# Designing an antibody Fv against a Sphingobium DnaA domain protein

Our target is the chromosomal replication initiator DnaA C-terminal domain-containing protein from Sphingobium.

Here is the target sequence: MVERKQYCRQCEARVTLTEASRCASRFCKVKQDWPVTSARYTSPELLAVVANAELVICRLIFRAADGSSDKVAAIRGSSTARGLCDIRMAIIHEAKRLEYSYHKIARAMNRAHPTVMHGHRISRRLYVDDADFRARCDALSVEAA

And here is the starting Fv, numbered sequentially along each chain: VH: EVQLVESGGGLIQPGGSLRLSCAASGFTFSRYEMSWVRQAPGKGLEWVSVIYRIKSTYYADSVKGRFTISRDNSKNTLYLQMNSLRAEDTAVYYCARQPYYFGMDVWGQGTTVTVSS VL: DIQLTQSPSFLSASVGDRVTITCRASQGIDFELAWYQQKPGKAPKLLIYAASRLASGVPSRFSGSGSGTEFTLTISSLQPEDFATYYCLHSGNESTFGLGTKVEIK

A model of the two together, with the target as the first chain:
């Protein structure tokens, strides 16, 4: 795993994002300047730290992205592309299946709470009615053959 | 063809223990939630327990603390360990596949447990 | 704790009759209700899932409706093979069966 370093005036050092997440200053520029939509998280552990999010949900996001940092950023970003919306709904569905709150899912997904609730409602009907969506959800589950 | 076959039933005295097994075939066992359901003679269906693909477990109040559901995905087998058996546990025990939202879509033929002095 | 109240407990009907069985949940369960048929000495058979979806291989004379707290199973024209006991099921994290409805020949 490779983490890039950036200079942070509040930390007065060149630090990785992981190192900056430990910075006590809420004004740490490295921490504040990581753009959510363009950030490259190299692992679910790093995403969990930066987003203050549940590691299990972050692992679902990475699994849905096939481990691609670019795709993780797209999933957490603002694009309304149908393929991304379907992936987001599958992640929400599986996180709710694990009994995580909408609040915890929203944090990990970089989404508003009402958007996650709406996505979950749609995903429940899709899971029953759409075999491709169901297969996507099932592929995110922990166990494979 | 999807099949579930229960075994391990029999006659046991109150306070005894039995372990039921359910052999699964014809589907990817590790991808499904699995349940036990029982039916006492002349009575209706009673859900007993479920195990999820991530191995979270839930139990009916009537069996909590006495029964343990488990699975071995490498053997395509579901188990029910029944301890401290009581006369009211006498029933046919069914193994069922329970995909999320679909109910219990595939059932075994059942194995009979009789708890009697 | 979800409780299911199934009615009637017992129903006598003739071949060709329209039969309706009701299942009421103690609190809202959305579409999470299934219907089963069971004949003596046999395992239950899934008829309806997600309140209204017909299971594979089930005759179209069976239908399910409802959402929230009140659900119905309808057999549009009863056939000789339909004399059986019918159960509703809610499958949440924990599951609950209704007490059953026995349908007998008049």

Every structure and every effect on binding that follows is computed from modelled complexes rather than measured.

## Trial 1

We begin with heavy E33W, light D30Y and light F31E together, and predicted affinity falls. Heavy E33 gives up its salt bridge to target R97, and the tryptophan finds no steady partner. Light D30Y trades a salt bridge to target R124 for packing against R121. Light F31 lies against target R124, R125 and V128, whereas glutamate only grazes R125.

The pose also shifts, with the heavy chain gaining contacts to target E99 and losing those to D138 and S141. We cannot blame any one substitution, and the starting Fv remains our working design.

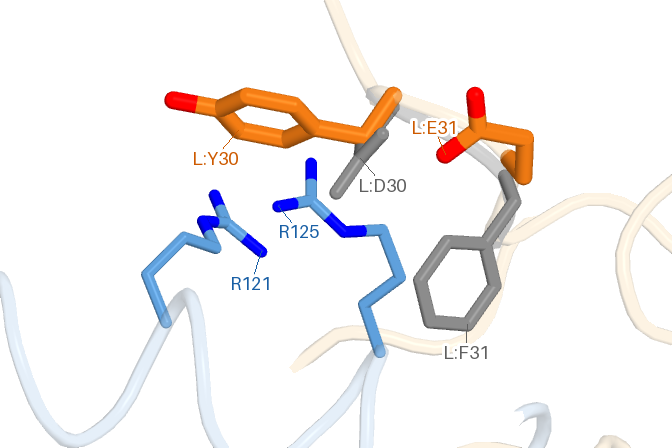
Light F31E and D30Y near target R121 and R125, with the old binder laid onto the new pose, old side chains gray, new ones orange and target residues blue. In every panel, a dashed line is a polar contact in that particular model; only those that persist from model to model count as bonds in the text.

## Trial 2

Now take heavy Y101T alone. Predicted affinity falls sharply. This CDR-H3 tyrosine hydrogen-bonds to target H93 and R124 and rests against them, as well as Y127 and V128. With threonine, the complex cannot be modelled with confidence. Plausibly the short, branched side chain cannot reach those partners.

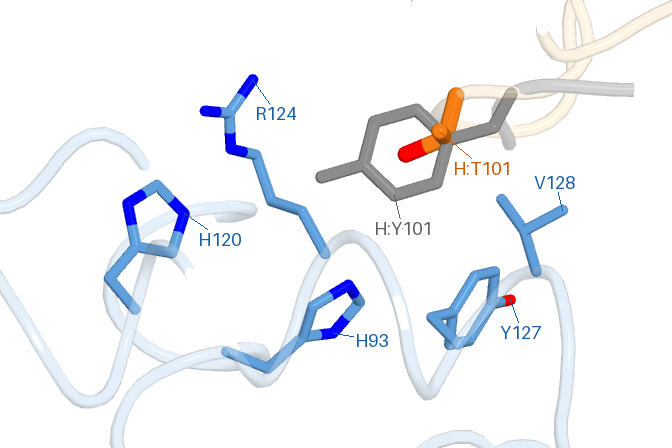
Heavy Y101T among target H93, H120, R124, Y127 and V128.

## Trial 3

Pairing heavy R53E with light F31Y is predicted to diminish binding greatly. Heavy R53 sits near the like charge of target R97, but it also makes a salt bridge to D138 and a hydrogen bond to S141. Glutamate could turn that bridge into repulsion, while light F31Y adds a hydroxyl to a packed ring. No reliable pose emerges, and we cannot separate the two effects.

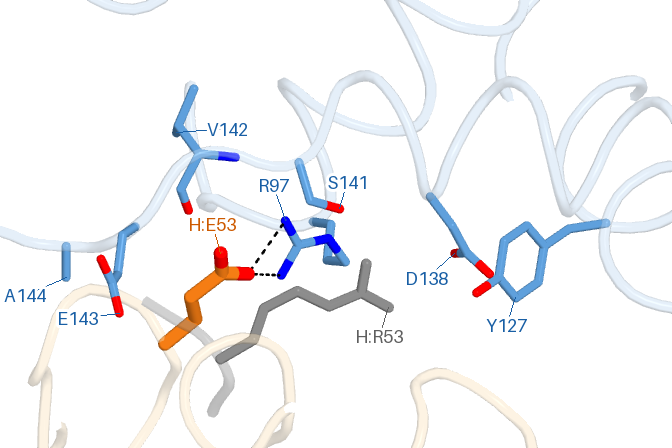
Heavy R53E with nearby target residues, including R97, D138 and S141.

## Trial 4

With light F31Q, predicted affinity falls steeply. We lose the ring that covers target R124, R125 and V128, and the Fv's placement becomes uncertain. Arginine has a flat head and a hydrocarbon stem, both good surfaces for an aromatic ring, so a flexible, polar glutamine is probably a poor replacement.

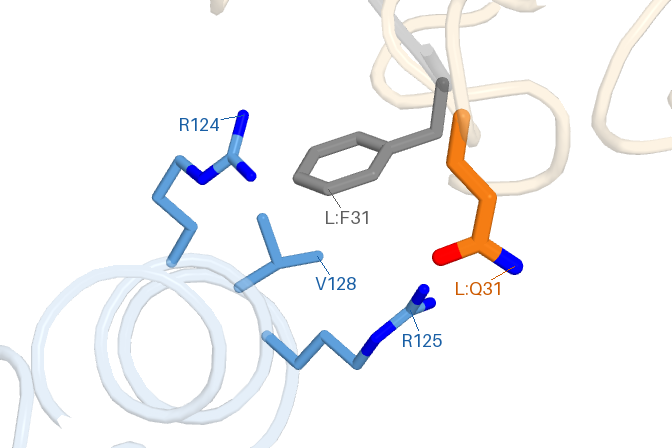
Light F31Q beside target R124, R125 and V128.

## Trial 5

Next comes heavy R31I, and predicted affinity rises. The CDR-H1 arginine donates a hydrogen bond to the backbone of target D138, while isoleucine makes no lasting contact with the target. The contacts therefore do not explain the gain. Heavy R31I joins the working design.

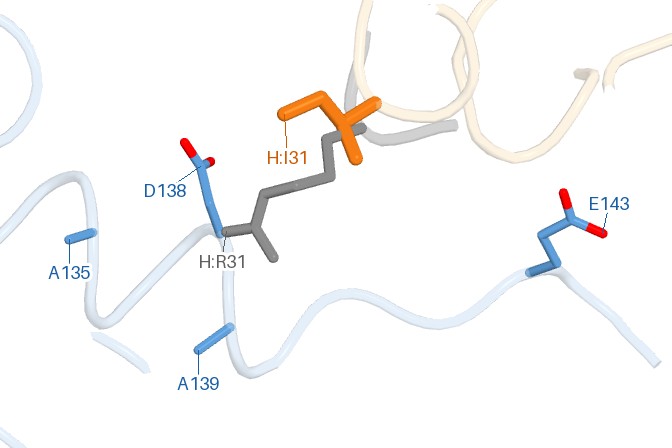
Heavy R31I near target A135, D138, A139 and E143.

## Trial 6

Heavy Y101E is predicted to diminish binding severely. You might expect glutamate to suit the neighbouring target R124, but no dependable pose results. We can infer that, in this background, a negative charge does not make up for the tyrosine's hydrogen bonds and its broad contact with target H93, R124, Y127 and V128.

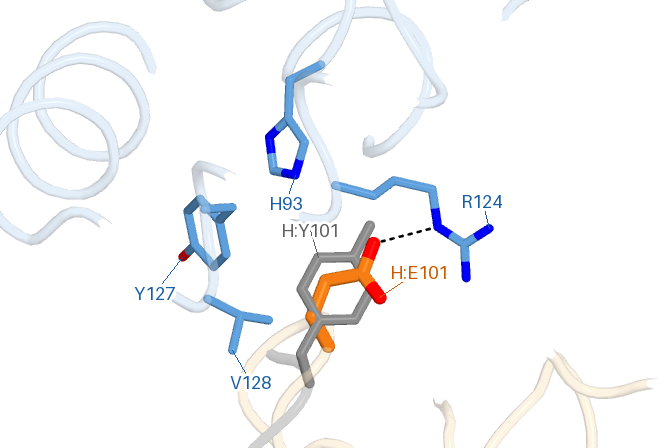
Heavy Y101E with target H93, R124, Y127 and V128.

## Trial 7

Moving to CDR-H2, we try heavy I54T, and predicted affinity falls a long way. Both isoleucine and threonine lean on target L98, so the contacts offer no clear reason for so large a drop. The working design stays as it is.

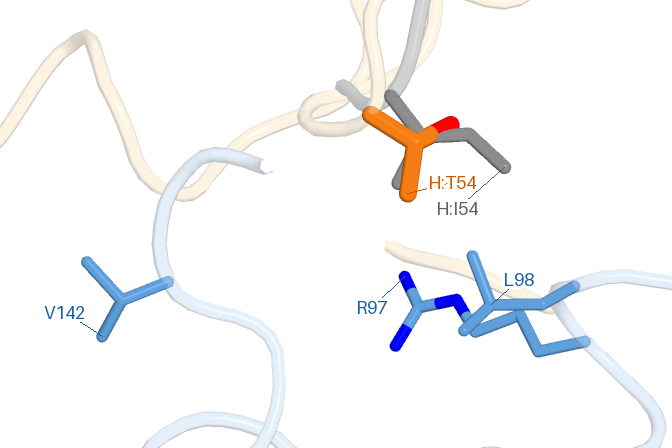
Heavy I54T next to target R97, L98 and V142.

## Trial 8

Here heavy Y101E is combined with light A50Q. Predicted affinity falls sharply. Light A50 only brushes target V128, and glutamine could reach farther, but there is no trustworthy pose to show where it goes. Evidently it does not compensate here for losing the heavy Y101 contacts around target H93 and R124.

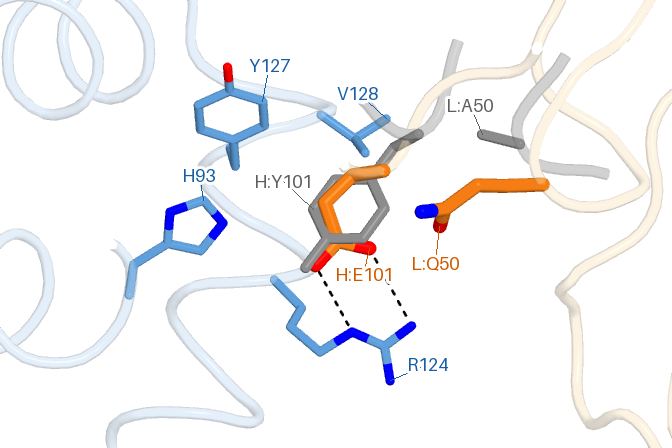
Heavy Y101E and light A50Q around target H93, R124, Y127 and V128.

## Trial 9

Now we combine heavy Y101E, light E32D and light A50Q, and predicted affinity rises. Heavy E101 keeps a hydrogen bond to target H93, lies against R124 and Y127, and forms a salt bridge with R124. Light D32 bridges to target R124, as the glutamate did. Light Q50, replacing a marginal alanine contact, packs against target V128, hydrogen-bonds to the backbone of R124, and uses its own backbone to bond to R125.

The neighbours adjust too. Light D30 moves its salt bridge from target R124 to R121, which light F31 now touches, and heavy I54 reaches target E99. Heavy E33 loses target R97, and heavy Y100 loses target Y127.

Notice that only light E32D separates this from trial 8. Perhaps the shorter acid lets heavy E101 share target R124, although we never see light E32D alone. All three substitutions enter the working design.

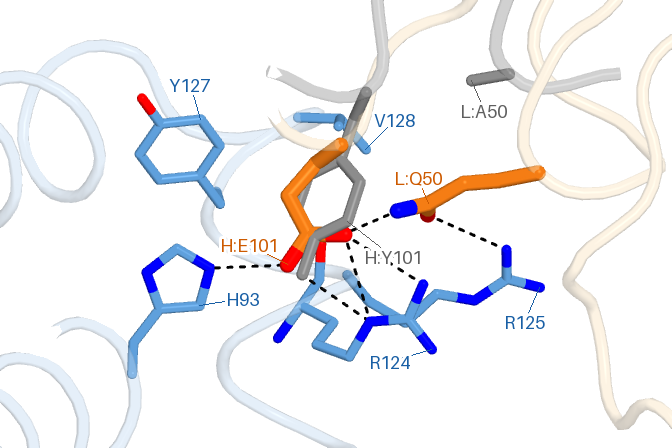
Heavy Y101E and light A50Q with target H93, R124, R125, Y127 and V128.

## Trial 10

Together, heavy Y52K and heavy I54T are predicted to boost binding. Heavy Y52 has no steady target contact, and lysine just reaches target E99, possibly offering a favorable charge. Heavy I54 rests against target L98, E99 and A144; threonine keeps the L98 contact and hydrogen-bonds to E99.

Recall that heavy I54T fares badly in trial 7. Its effect seems to depend on context, whether that means the lysine or the substitutions from trial 9. We carry both heavy Y52K and I54T forward.

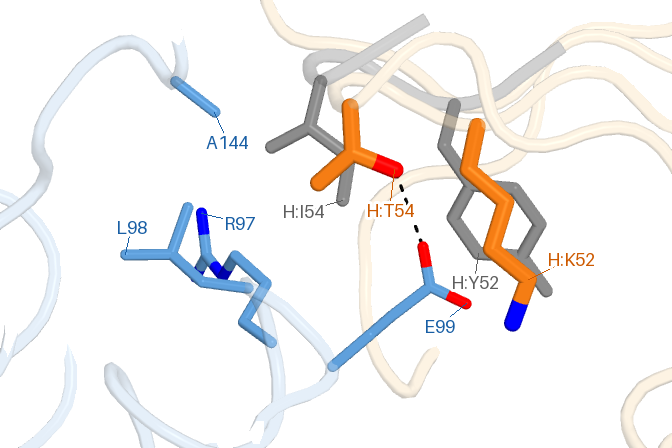
Heavy I54T and Y52K near target R97, L98, E99 and A144.

## Trial 11

Heavy T54V leaves predicted affinity about unchanged. Valine has nearly the shape of threonine and touches target L98 and E99, but it cannot make the side-chain hydrogen bond. That suggests the bond is dispensable here, or that packing offsets its loss. The working design keeps threonine.

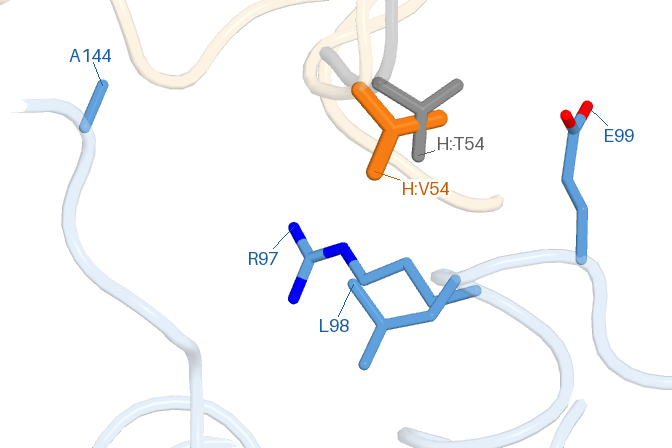
Heavy T54V beside target R97, L98, E99 and A144.

## Trial 12

When we make heavy R53D and light R53G, predicted affinity falls steeply. Each arginine sits near a positive target residue, R97 for the heavy chain and R125 for the light. Yet heavy R53 also hydrogen-bonds to target S141, and light R53 forms a salt bridge with target D129. Those interactions may outweigh the repulsion, but the variant has no reliable pose, and neither substitution is tested alone.

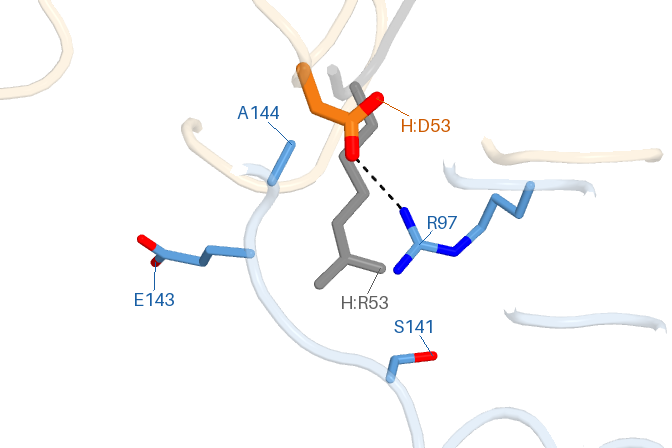
Heavy R53D with target R97, S141, E143 and A144.

## Trial 13

Light F31S is predicted to diminish binding greatly. In the working design, the phenylalanine spreads across target R121, R124 and R125; with serine, the Fv cannot be placed confidently. Like glutamine in trial 4, a polar side chain seems unable to stand in for the ring.

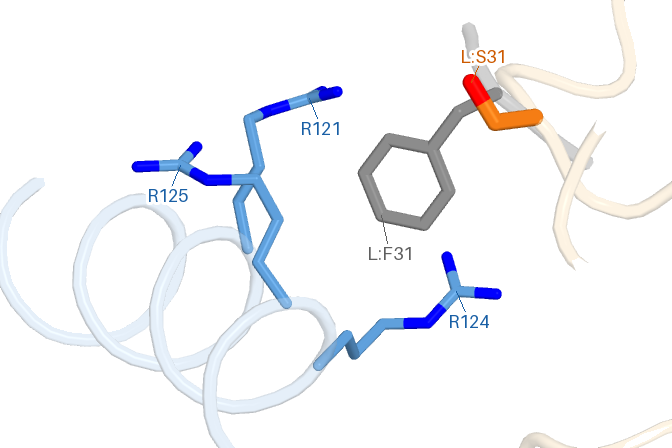
Light F31S among target R121, R124 and R125.

## Trial 14

Next we make heavy T54I, heavy E101Y and light R53S, and predicted affinity falls sharply. These remove, respectively, the hydrogen bond to target E99, the salt bridge to R124 and the salt bridge to D129, and no convincing pose remains. Both heavy substitutions restore starting residues, which may no longer suit their surroundings, but light R53S could equally be responsible.

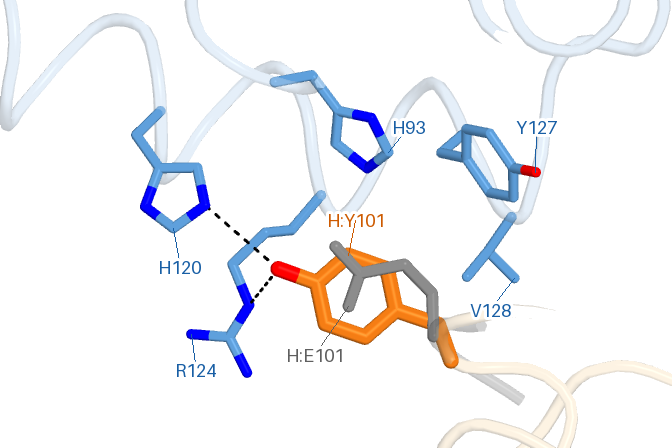
Heavy E101Y near target H93, H120, R124, Y127 and V128.

## Trial 15

With heavy F102G and light D32Q, predicted affinity falls by a wide margin. Heavy F102 nestles against target Y127, V128 and R134, and glycine holds none of those contacts. Light Q32 still touches target R124, but a hydrogen bond replaces the salt bridge. Nearby, heavy E101 loses its packing against target H93, and light Q50 its bond to the backbone of target R124. Lost nonpolar surface and lost charge could both contribute.

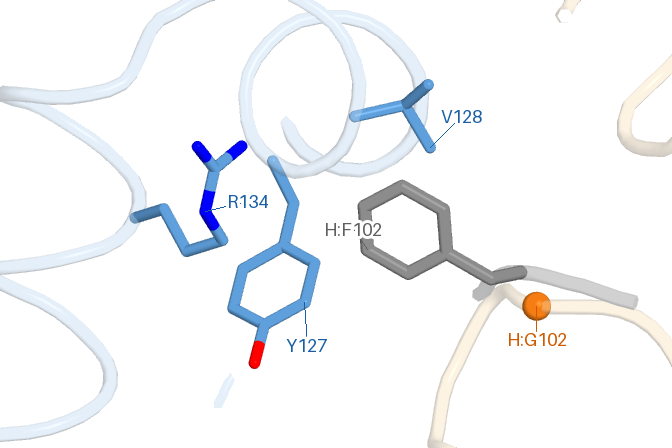
Heavy F102G beside target Y127, V128 and R134.

## Trial 16

The combination of heavy Y100R, light D32F and light Y49R is predicted to diminish binding severely. Heavy Y100 normally lies against target H93 and R97, light D32 pairs with target R124, and the framework residue light Y49 covers target V128. The variant's pose is uncertain, but adding arginines and removing an acid probably suits this basic surface poorly. We keep none of them.

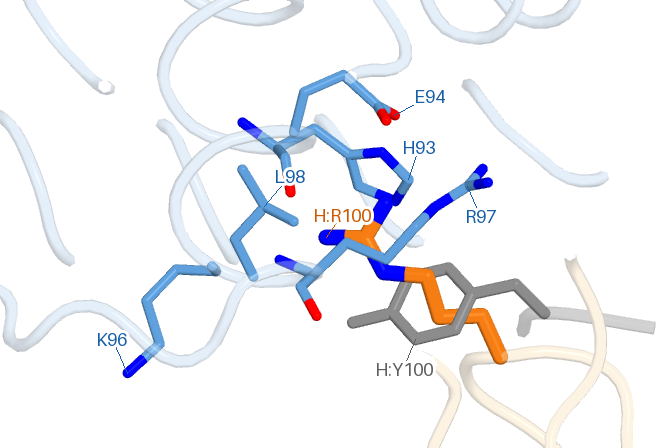
Heavy Y100R, with the variant laid onto the earlier design's pose, near target H93, E94, K96, R97 and L98.

## The resulting design and what the target wants

The best design overall comes from trial 10, with predicted affinity far above the start. It carries heavy R31I, Y52K, I54T and Y101E, plus light E32D and A50Q, and its interface is modelled with confidence.

Here is its sequence: VH: EVQLVESGGGLIQPGGSLRLSCAASGFTFSIYEMSWVRQAPGKGLEWVSVIKRTKSTYYADSVKGRFTISRDNSKNTLYLQMNSLRAEDTAVYYCARQPYEFGMDVWGQGTTVTVSS VL: DIQLTQSPSFLSASVGDRVTITCRASQGIDFDLAWYQQKPGKAPKLLIYQASRLASGVPSRFSGSGSGTEFTLTISSLQPEDFATYYCLHSGNESTFGLGTKVEIK

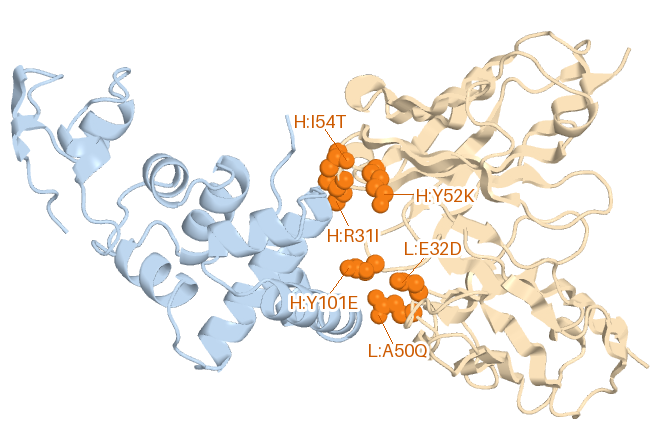
The whole final complex, with the target pale blue, the binder pale orange and side chains that differ from the start as orange spheres.

So what do the predictions favor? First, they favor acids and aromatic rings against the target's arginine-rich helix. Heavy E101 and light D32 share target R124, light D30 pairs with target R121, and light F31 lies across the arginines. Heavy F102 and light Y49 cover the patch around target V128, where light Q50 adds hydrogen bonds, while heavy Y100 meets target H93 and R97. Glutamate at heavy 101 is favored only alongside light D32 and Q50; in the earlier backgrounds, tyrosine does much better.

Second, they favor hydrogen-bond donors and basic residues near the target's acids. Heavy T54, S56 and Y58 bond to target E99, with heavy K52 nearby, although valine serves about as well at heavy 54. Light R53 pairs with target D129, and heavy R53 bonds to target S141.

The predictions argue against polar replacements for light F31 and against threonine at heavy 101. They also disfavor combinations that strip away heavy F102, replace either chain's R53, or bring more positive charge to the basic face. And they favor judging neighbouring substitutions together, because one that lowers predicted affinity alone can belong to a set that raises it.